# Editing a minibinder against an acylphosphatase

How can a small protein cover a surface that is both greasy and positively charged? The target, an acylphosphatase from Candidatus Beckwithbacteria bacterium, offers a helix bearing phenylalanine and leucine side chains, beside a glycine-rich loop and among lysines and arginines. Burying hydrocarbon is generally favorable, but stripping water from nearby charges and backbone groups has a cost.

All structures and outcomes here are computed, and none has been checked by experiment.

Target sequence: MKKHLNITITGRVQGVGFRFFVKSLATKFNLSGFVKNQINGSVYLEIEGDTPNIEEFLVKIKQGPRNAKVQDFKIEEVKIKNFASFEILR

Starting binder sequence: MTIEEAEKLGLSEGAYEYKDEDGNERYLVIVKVGKNVKLKFYDEDDNELTLDESEVEKVIDLVR

Folding the sequences together gives this model.
């Protein structure tokens, strides 16, 4: 069953390769959506795909990259939007 | 590179930041895929970089 999650990650999460890690994991787990840095210093992503793959993805990104310090991890499930690919946005 | 080879080098799945020889900010991403790891390199402008074997070995030494 496909799900769509909106995720906001706060902490020391920009400038540490987080977006690249997210994209590589999304590709690995065959997920679509996007990831971007937000002006307030957070990382925002939307992810879409099969629930088991999303669950594996979440385990990995909650750890974060080596130099990241994740303070909060907010998740909201919303309606499927049918993204075609996974993209890094600026 | 196999996951076993990466583990022997002290590399794990994740993202690493380093500086190249000219002092530019760089990123290495390691993701496990099947029995292998995939290494990807990026600059600070989000461009993916292609490194030769010698360059890859230097980066591995910097981050491990």
């Amino acid at each position: 069953m496909k799900k769509h999650l909106n995720i906001t990650i706060t902490g020391r999460v920009q400038g540490v390769g987080f977006r690249f890690f997210v994209k590589s994991l999304a590709t690995k787990f065959n997920l679509s959506g996007f990831v971007k840095n937000q002006i307030n210093g957070s990382v925002y992503l939307e992810i879409e795909g099969d629930t088991p793959n999303i669950e594996e993805f979440l385990v990995k990104i909650k750890q974060g990259p080596r130099n990241a310090k994740v303070q909060d991890f907010k998740i909201e499930e919303v309606k499927i939007k049918n993204f075609a690919s996974f993209e890094i946005l600026r | 590179m196999t996951i076993e080879e990466a583990e022997k080098l002290g590399l794990s799945e994740g993202a690493y930041e380093y500086k190249d020889e000219d002092g530019n900010e760089r990123y290495l991403v390691i993701v496990k895929v099947g029995k292998n790891v995939k290494l990807k390199f990026y600059d600070e402008d989000d461009n993916e970089l292609t490194l030769d074997e010698s360059e890859v070995e230097k980066v591995i030494d910097l981050v491990r």

Each mutant is made from, and compared with, the best design so far, called the parent. Target residues are always identified as such; all others belong to the binder.

## Y42T

What happens when threonine replaces tyrosine in the third strand? Y42T ranks far worse. Tyr42 rests against target Phe20 in the parent, whereas the mutant cannot be placed reliably on the target. Threonine is probably too short to cover that ring.

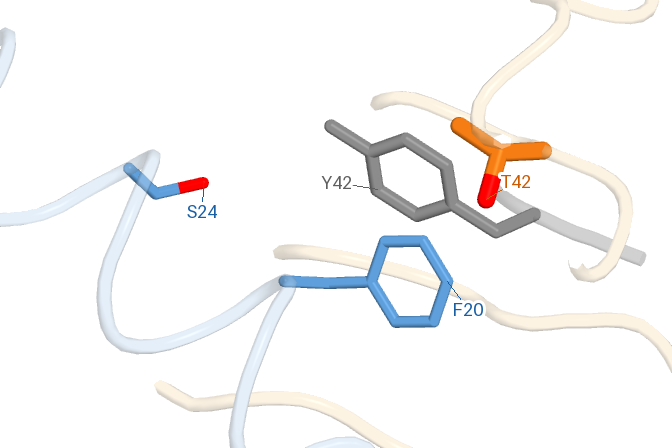
Y42T near target Phe20 and Ser24, with the old side chain gray, the new one orange and target residues blue. The close-ups each come from a single predicted structure, whose polar contacts are dashed; the text goes by what most predictions agree on, which may be fewer bonds.

## Y16F/V56I

How does Y16F in the first strand fare with V56I in the second helix? The pair gives a poorer predicted binder. Tyr16 lies against target Arg66, while Val56 has no consistent partner on the target. The mutant's placement is uncertain, and the lost hydroxyl cannot be separated from the added bulk as the cause.

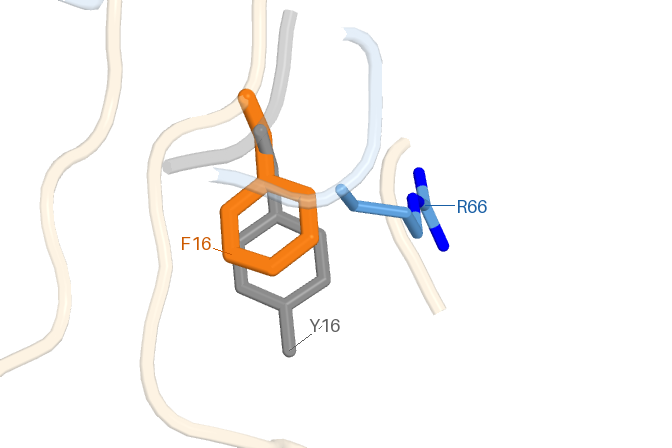
Y16F beside target Arg66.

## E17L/Y27T

What follows from E17L in the first strand and Y27T in the second? The mutant ranks worse. Glu17 hydrogen-bonds to target Asn67, and Tyr27 spans target Gly15, Val16, Gly17 and Phe20. No dependable complex emerges for the mutant. Leucine's side chain cannot hydrogen-bond and threonine covers less surface than tyrosine, so either edit could be responsible.

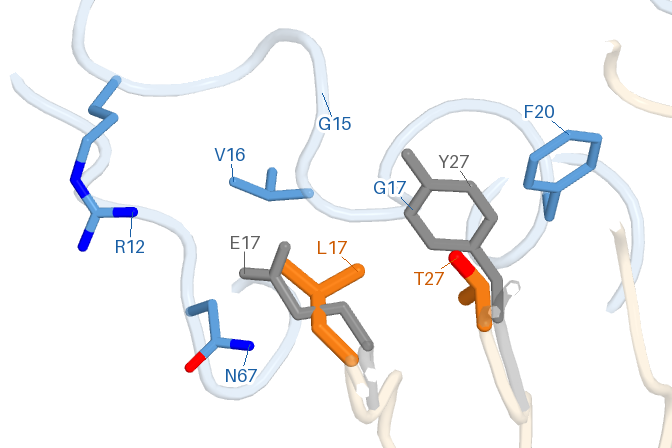
E17L/Y27T with target Gly15, Val16, Gly17, Phe20 and Asn67.

## K32F

Does exchanging lysine for phenylalanine in the second strand matter? K32F is a better predicted binder and becomes the parent. Both residues hydrogen-bond through their backbone to target Lys28. Elsewhere, Glu13 loses its close packing with target Lys60 but keeps the salt bridge. These contacts do not explain the gain, though removing a positive charge near target Lys28 may ease repulsion.

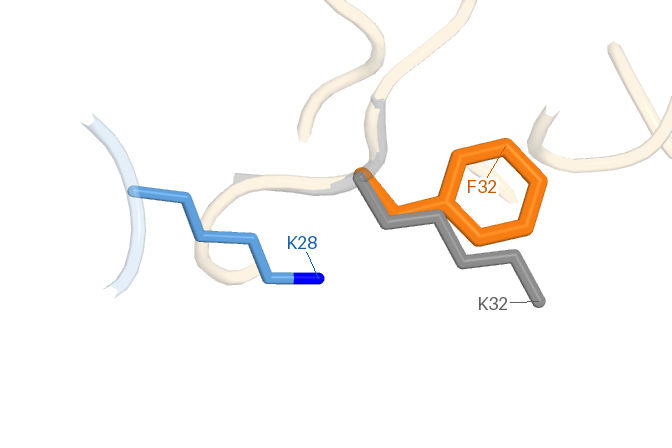
K32F beside target Lys28.

## A15S

What does an added hydroxyl do in the first strand? A15S ranks worse. Ala15 nestles against target Gly17 and Pro65, and its backbone hydrogen-bonds to that of target Arg66. Ser15 still meets target Gly17 and bonds to the backbone of target Val16, but gives up the other contacts. The new bond apparently fails to repay the loss of alanine's fit.

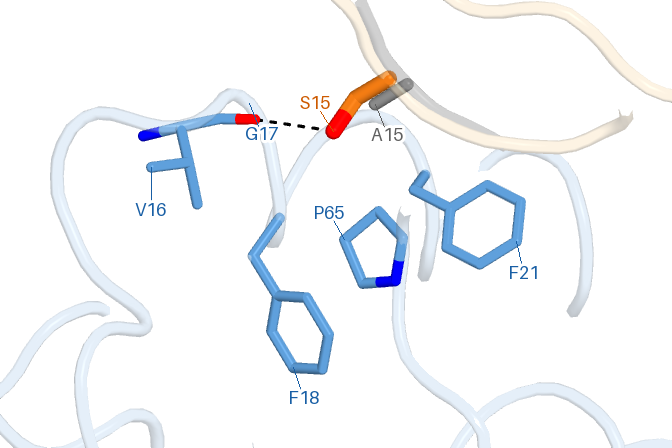
A15S among target Val16, Gly17, Phe21 and Pro65.

## I30T/V63L

How do I30T in the second strand and V63L in the second helix combine? They make a poorer predicted binder. Residue 30 only grazes target Phe21 either way, but Leu63 lacks the backbone hydrogen bond from Val63 to target Arg66. Ala15 also loses its bond to that arginine, and Val31 parts from target Leu25. The disturbance spreads beyond the edits, and neither can be blamed alone.

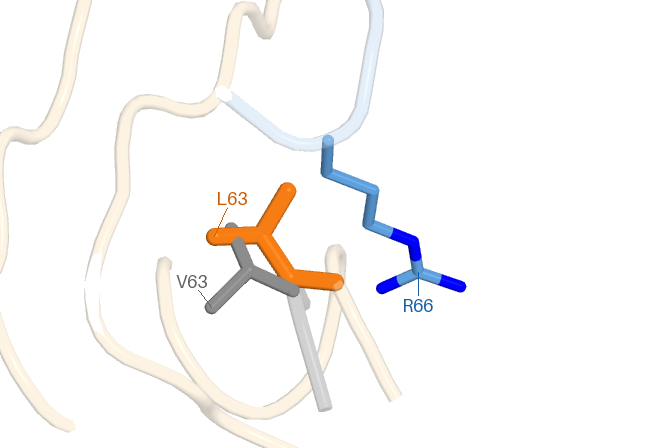
V63L near target Arg66.

## Y16I/E17T

What if neighboring first-strand residues become isoleucine and threonine? Y16I/E17T ranks better, and both edits are carried forward. Ile16 keeps tyrosine's contact with target Arg66. Thr17 gives up glutamate's hydrogen bond to target Asn67 and merely brushes that area, while Glu13 settles against target Lys60 again. Both new residues are β-branched, which may steady the strand, but their separate contributions are unknown.

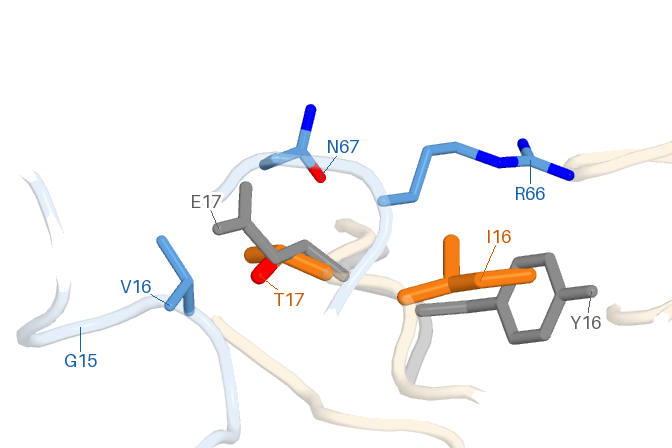
Y16I/E17T with target Gly15, Val16, Arg66 and Asn67.

## A15S beside Ile16 and Thr17

How does A15S fare in the edited strand? It ranks far worse than the new parent. Ala15 has the same contacts with target Gly17, Pro65 and Arg66 as before, and this time the serine mutant finds no reliable placement. The spot seems to suit a small, nonpolar side chain in either background.

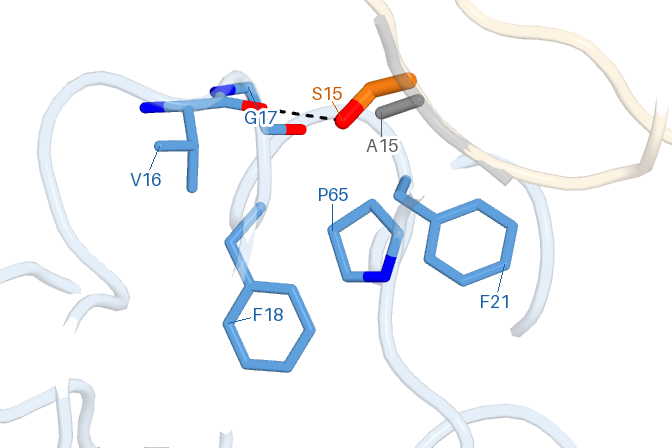
A15S near target Val16, Gly17, Phe18, Phe21 and Pro65.

## G14N/D46S

What comes of G14N in the first strand together with D46S in a loop? The result is a far poorer predicted binder. Gly14 hardly reaches target Phe21, whereas Asn14 hydrogen-bonds to target Ser24 and meets target Leu25. Ser46 trades aspartate's salt bridges with target Arg19 and Arg90 for a hydrogen bond to the former. The binder shifts, and Glu13 loses its salt bridges with target Lys28 and Lys60. The new contacts apparently cannot offset these losses.

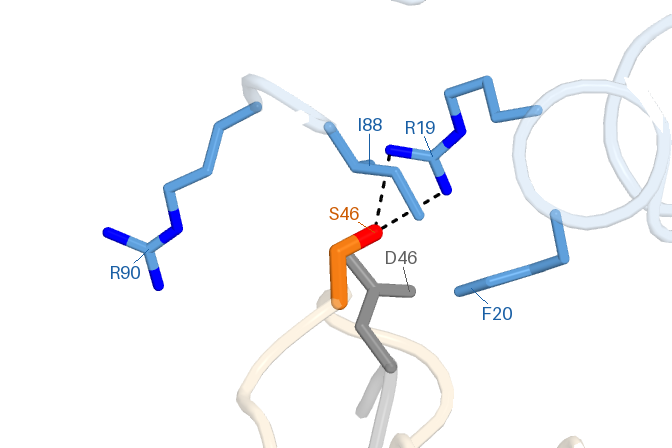
D46S with target Arg19, Phe20, Ile88 and Arg90.

## Y42W/D46M

What about tryptophan in the third strand and methionine in that loop? Y42W/D46M ranks about the same, so the parent stays. Trp42 covers target Phe20 as tyrosine does. Met46 forfeits the salt bridges but lies along target Phe20, Ile88 and Arg90. Extra nonpolar contact from either edit may balance the lost charge pairing.

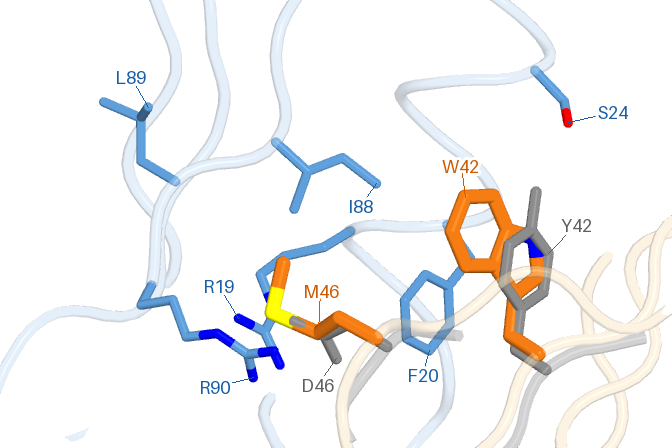
Y42W/D46M near target Arg19, Phe20, Ile88 and Arg90.

## E13N/Y42L

Where does the loop edit E13N lead when joined with Y42L? This mutant ranks far worse. In the parent, Glu13 pairs with target Lys28 and Lys60, and Tyr42 touches target Phe20. The edits remove both a charge and an aromatic ring, and the modeled complex is too uncertain to show which matters more.

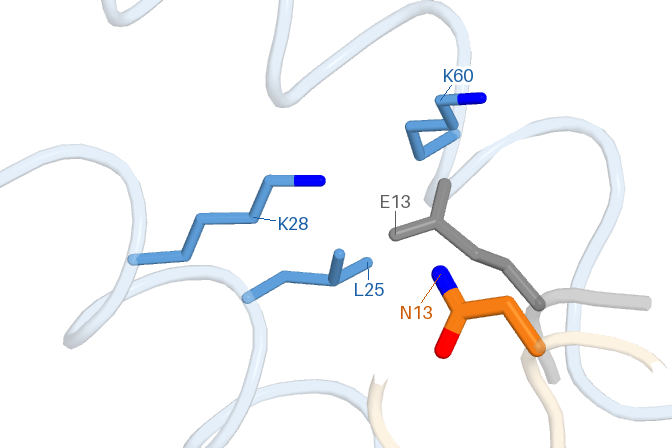
E13N beside target Leu25, Lys28 and Lys60.

## E13D

What if position 13 keeps its charge on a shorter side chain? E13D is a far poorer predicted binder. Glu13 reaches target Lys28 and Lys60, but the aspartate mutant has no trustworthy docked arrangement. Since the charge is unchanged, glutamate's extra reach or its backbone preferences probably matter.

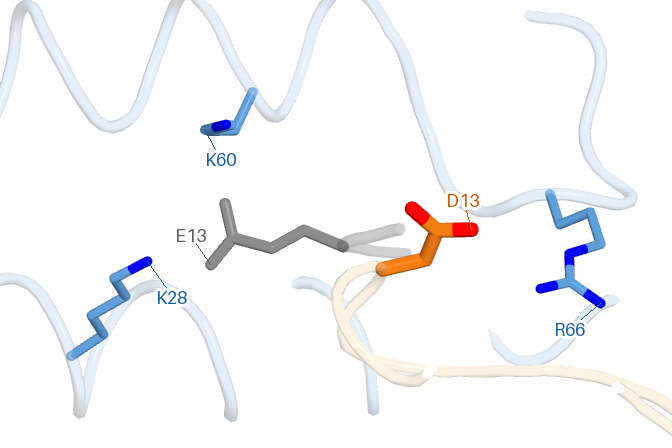
E13D with target Lys28, Lys60 and Arg66.

## V29A/I30V

How does the second strand respond to smaller side chains? V29A/I30V ranks far worse. Val29 sits against target Phe20 and Phe21, while Ile30 only skims the latter. The mutant cannot be positioned with confidence. Uncovering the rings at position 29 is a plausible cause, although that edit is not tested alone.

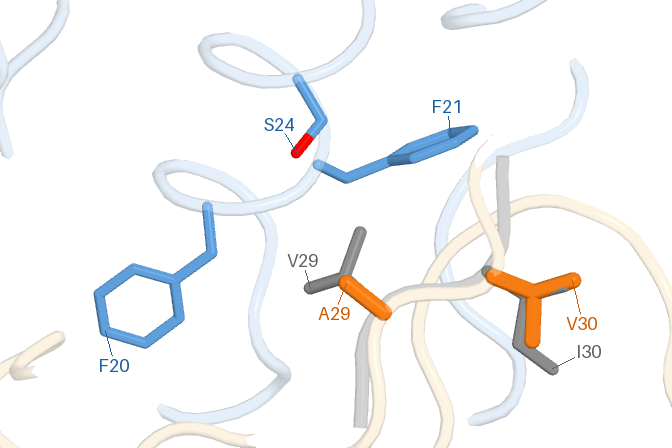
V29A/I30V laid onto the parent's pose, with target Phe20, Phe21 and Ser24.

## V29I/V31I

How does the same strand respond to larger side chains? V29I/V31I ranks better and becomes the parent. Ile29 retains the contacts with target Phe20 and Phe21. Ile31 keeps those with target Ser24, Leu25 and Lys28 and adds target Phe21, which Ala15 now touches too. Together the extra carbons probably fill space along the target helix while preserving the β-branching that suits a strand.

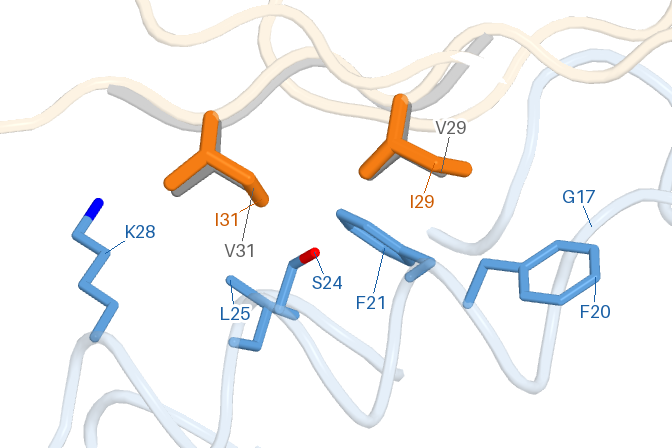
V29I/V31I against target Phe20, Phe21, Ser24, Leu25 and Lys28.

## D46F

What does an aromatic ring do at loop position 46? D46F gives a far poorer predicted binder. Asp46 forms salt bridges with target Arg19 and Arg90 and touches target Phe20, while the mutant's placement is unresolved. Phenylalanine cannot pair with the arginines, and its rigid ring may fit poorly beside them.

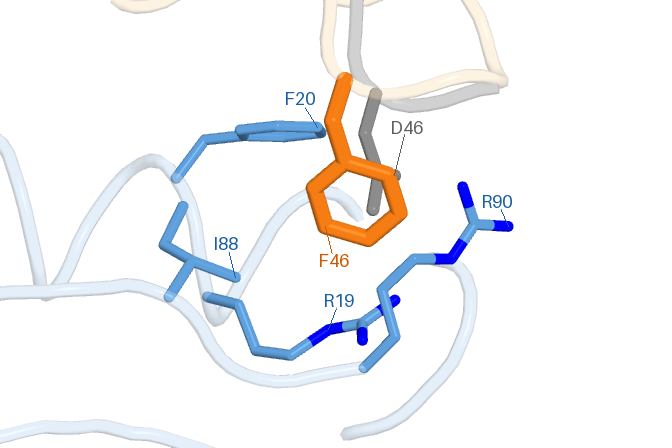
D46F near target Arg19, Phe20, Ile88 and Arg90.

## D46I

How does isoleucine fare there? D46I ranks far worse than the parent. Ile46 contacts target Phe20, Ile88 and Arg90, but the salt bridges vanish. Farther away, Thr17 gains contact with target Val16 but loses a backbone hydrogen bond that this parent makes to target Asn67. Ala15 loses its contact with target Phe21 and its bond to target Arg66. Methionine touches the same target residues as isoleucine, so those contacts alone do not explain the outcome.

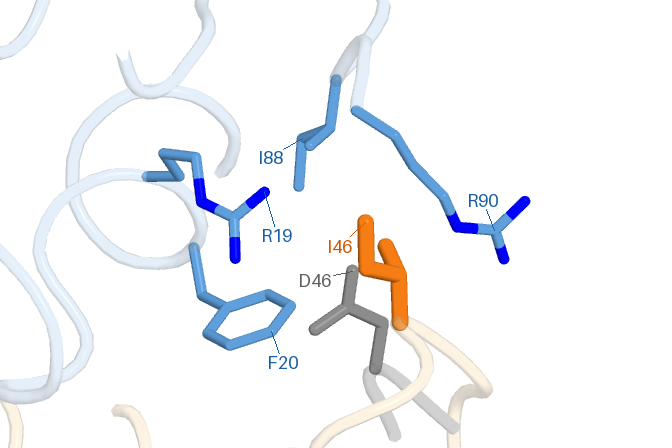
D46I among target Arg19, Phe20, Ile88 and Arg90.

## D46L

And leucine, which branches farther from the backbone? D46L is also a far poorer predicted binder. Leu46 touches target Phe20 and Arg90 without salt bridges. Thr17 changes as it does with D46I, Ala15 parts from target Phe21, and Tyr27 from target Gly15. Aspartate's charge pairing may help hold the wider interface in place.

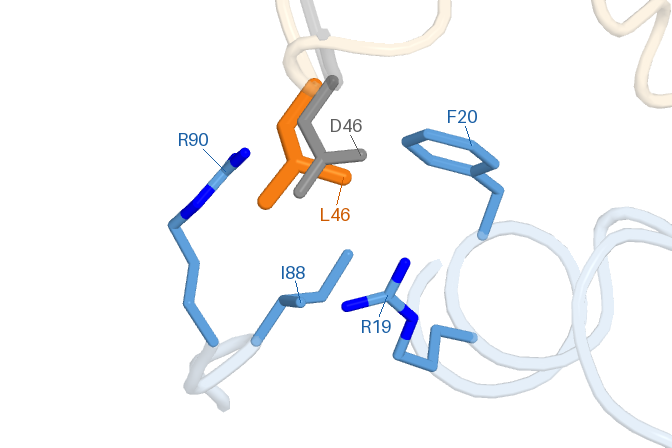
D46L beside target Arg19, Phe20, Ile88 and Arg90.

## E25K

What does reversing a charge in the second strand do? E25K ranks better and is kept. Glu25 scarcely meets target Gly15, whereas Lys25 hydrogen-bonds to its backbone. Lysine can donate to a carbonyl oxygen, as a carboxylate cannot, and this local match probably outweighs the cost of another positive charge near a basic site.

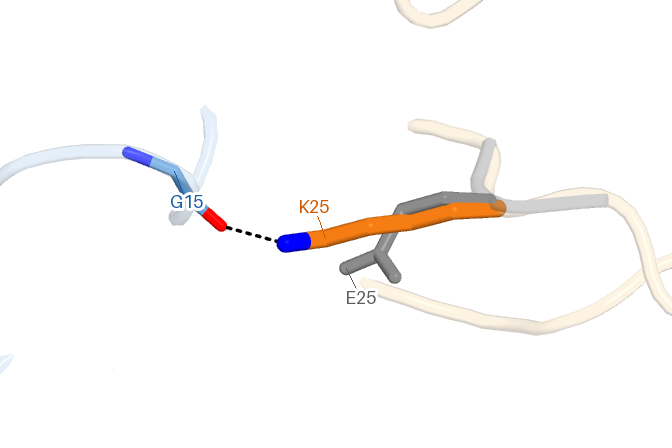
E25K beside target Gly15.

## E13Y/A15I

What happens with tyrosine at loop position 13 and isoleucine at strand position 15? E13Y/A15I ranks far worse. Glu13 pairs with target Lys28 and Lys60, and Ala15 fits against target Gly17, Phe21 and Pro65. The mutant yields no convincing complex, which could reflect lost charge, crowding at position 15, or both.

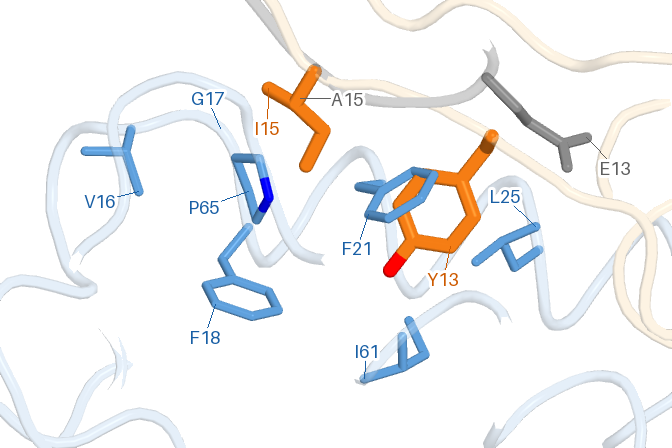
E13Y/A15I laid onto the parent's pose, with target Gly17, Phe21, Leu25 and Pro65.

## What this target wants from a binder

The best design is the E25K mutant, which carries Y16I/E17T/E25K/V29I/V31I/K32F. It ranks far better than the start, and its interface is predicted with confidence.

Final binder sequence: MTIEEAEKLGLSEGAITYKDEDGNKRYLIIIFVGKNVKLKFYDEDDNELTLDESEVEKVIDLVR

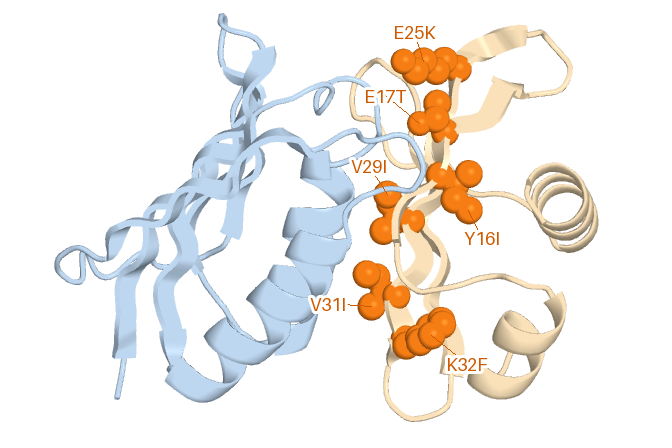
The final complex, with the target pale blue, the binder pale orange and side chains that differ from the start as orange spheres.

The predictions favor a nonpolar center: isoleucines together at 29 and 31 over the target helix, Tyr27 across the glycine-rich loop, and an aromatic ring at 42 against target Phe20. Position 15 does best as a small, nonpolar alanine, with its backbone bonded to target Arg66.

Around that center, they favor well-placed polar groups: Glu13 for target Lys28 and Lys60, Asp46 for target Arg19 and Arg90, and Lys25 for the backbone of target Gly15. The β-branched pair Ile16 and Thr17 is also preferred, as is phenylalanine over lysine at 32.

The modeled results argue against shortening Glu13, adding a hydroxyl at 15, or replacing the ring at 42 with a small side chain. They also disfavor phenylalanine, isoleucine or leucine at 46, where methionine only breaks even in the company of Trp42. Smaller side chains at 27 and 29 look risky too, though that evidence comes only from paired edits.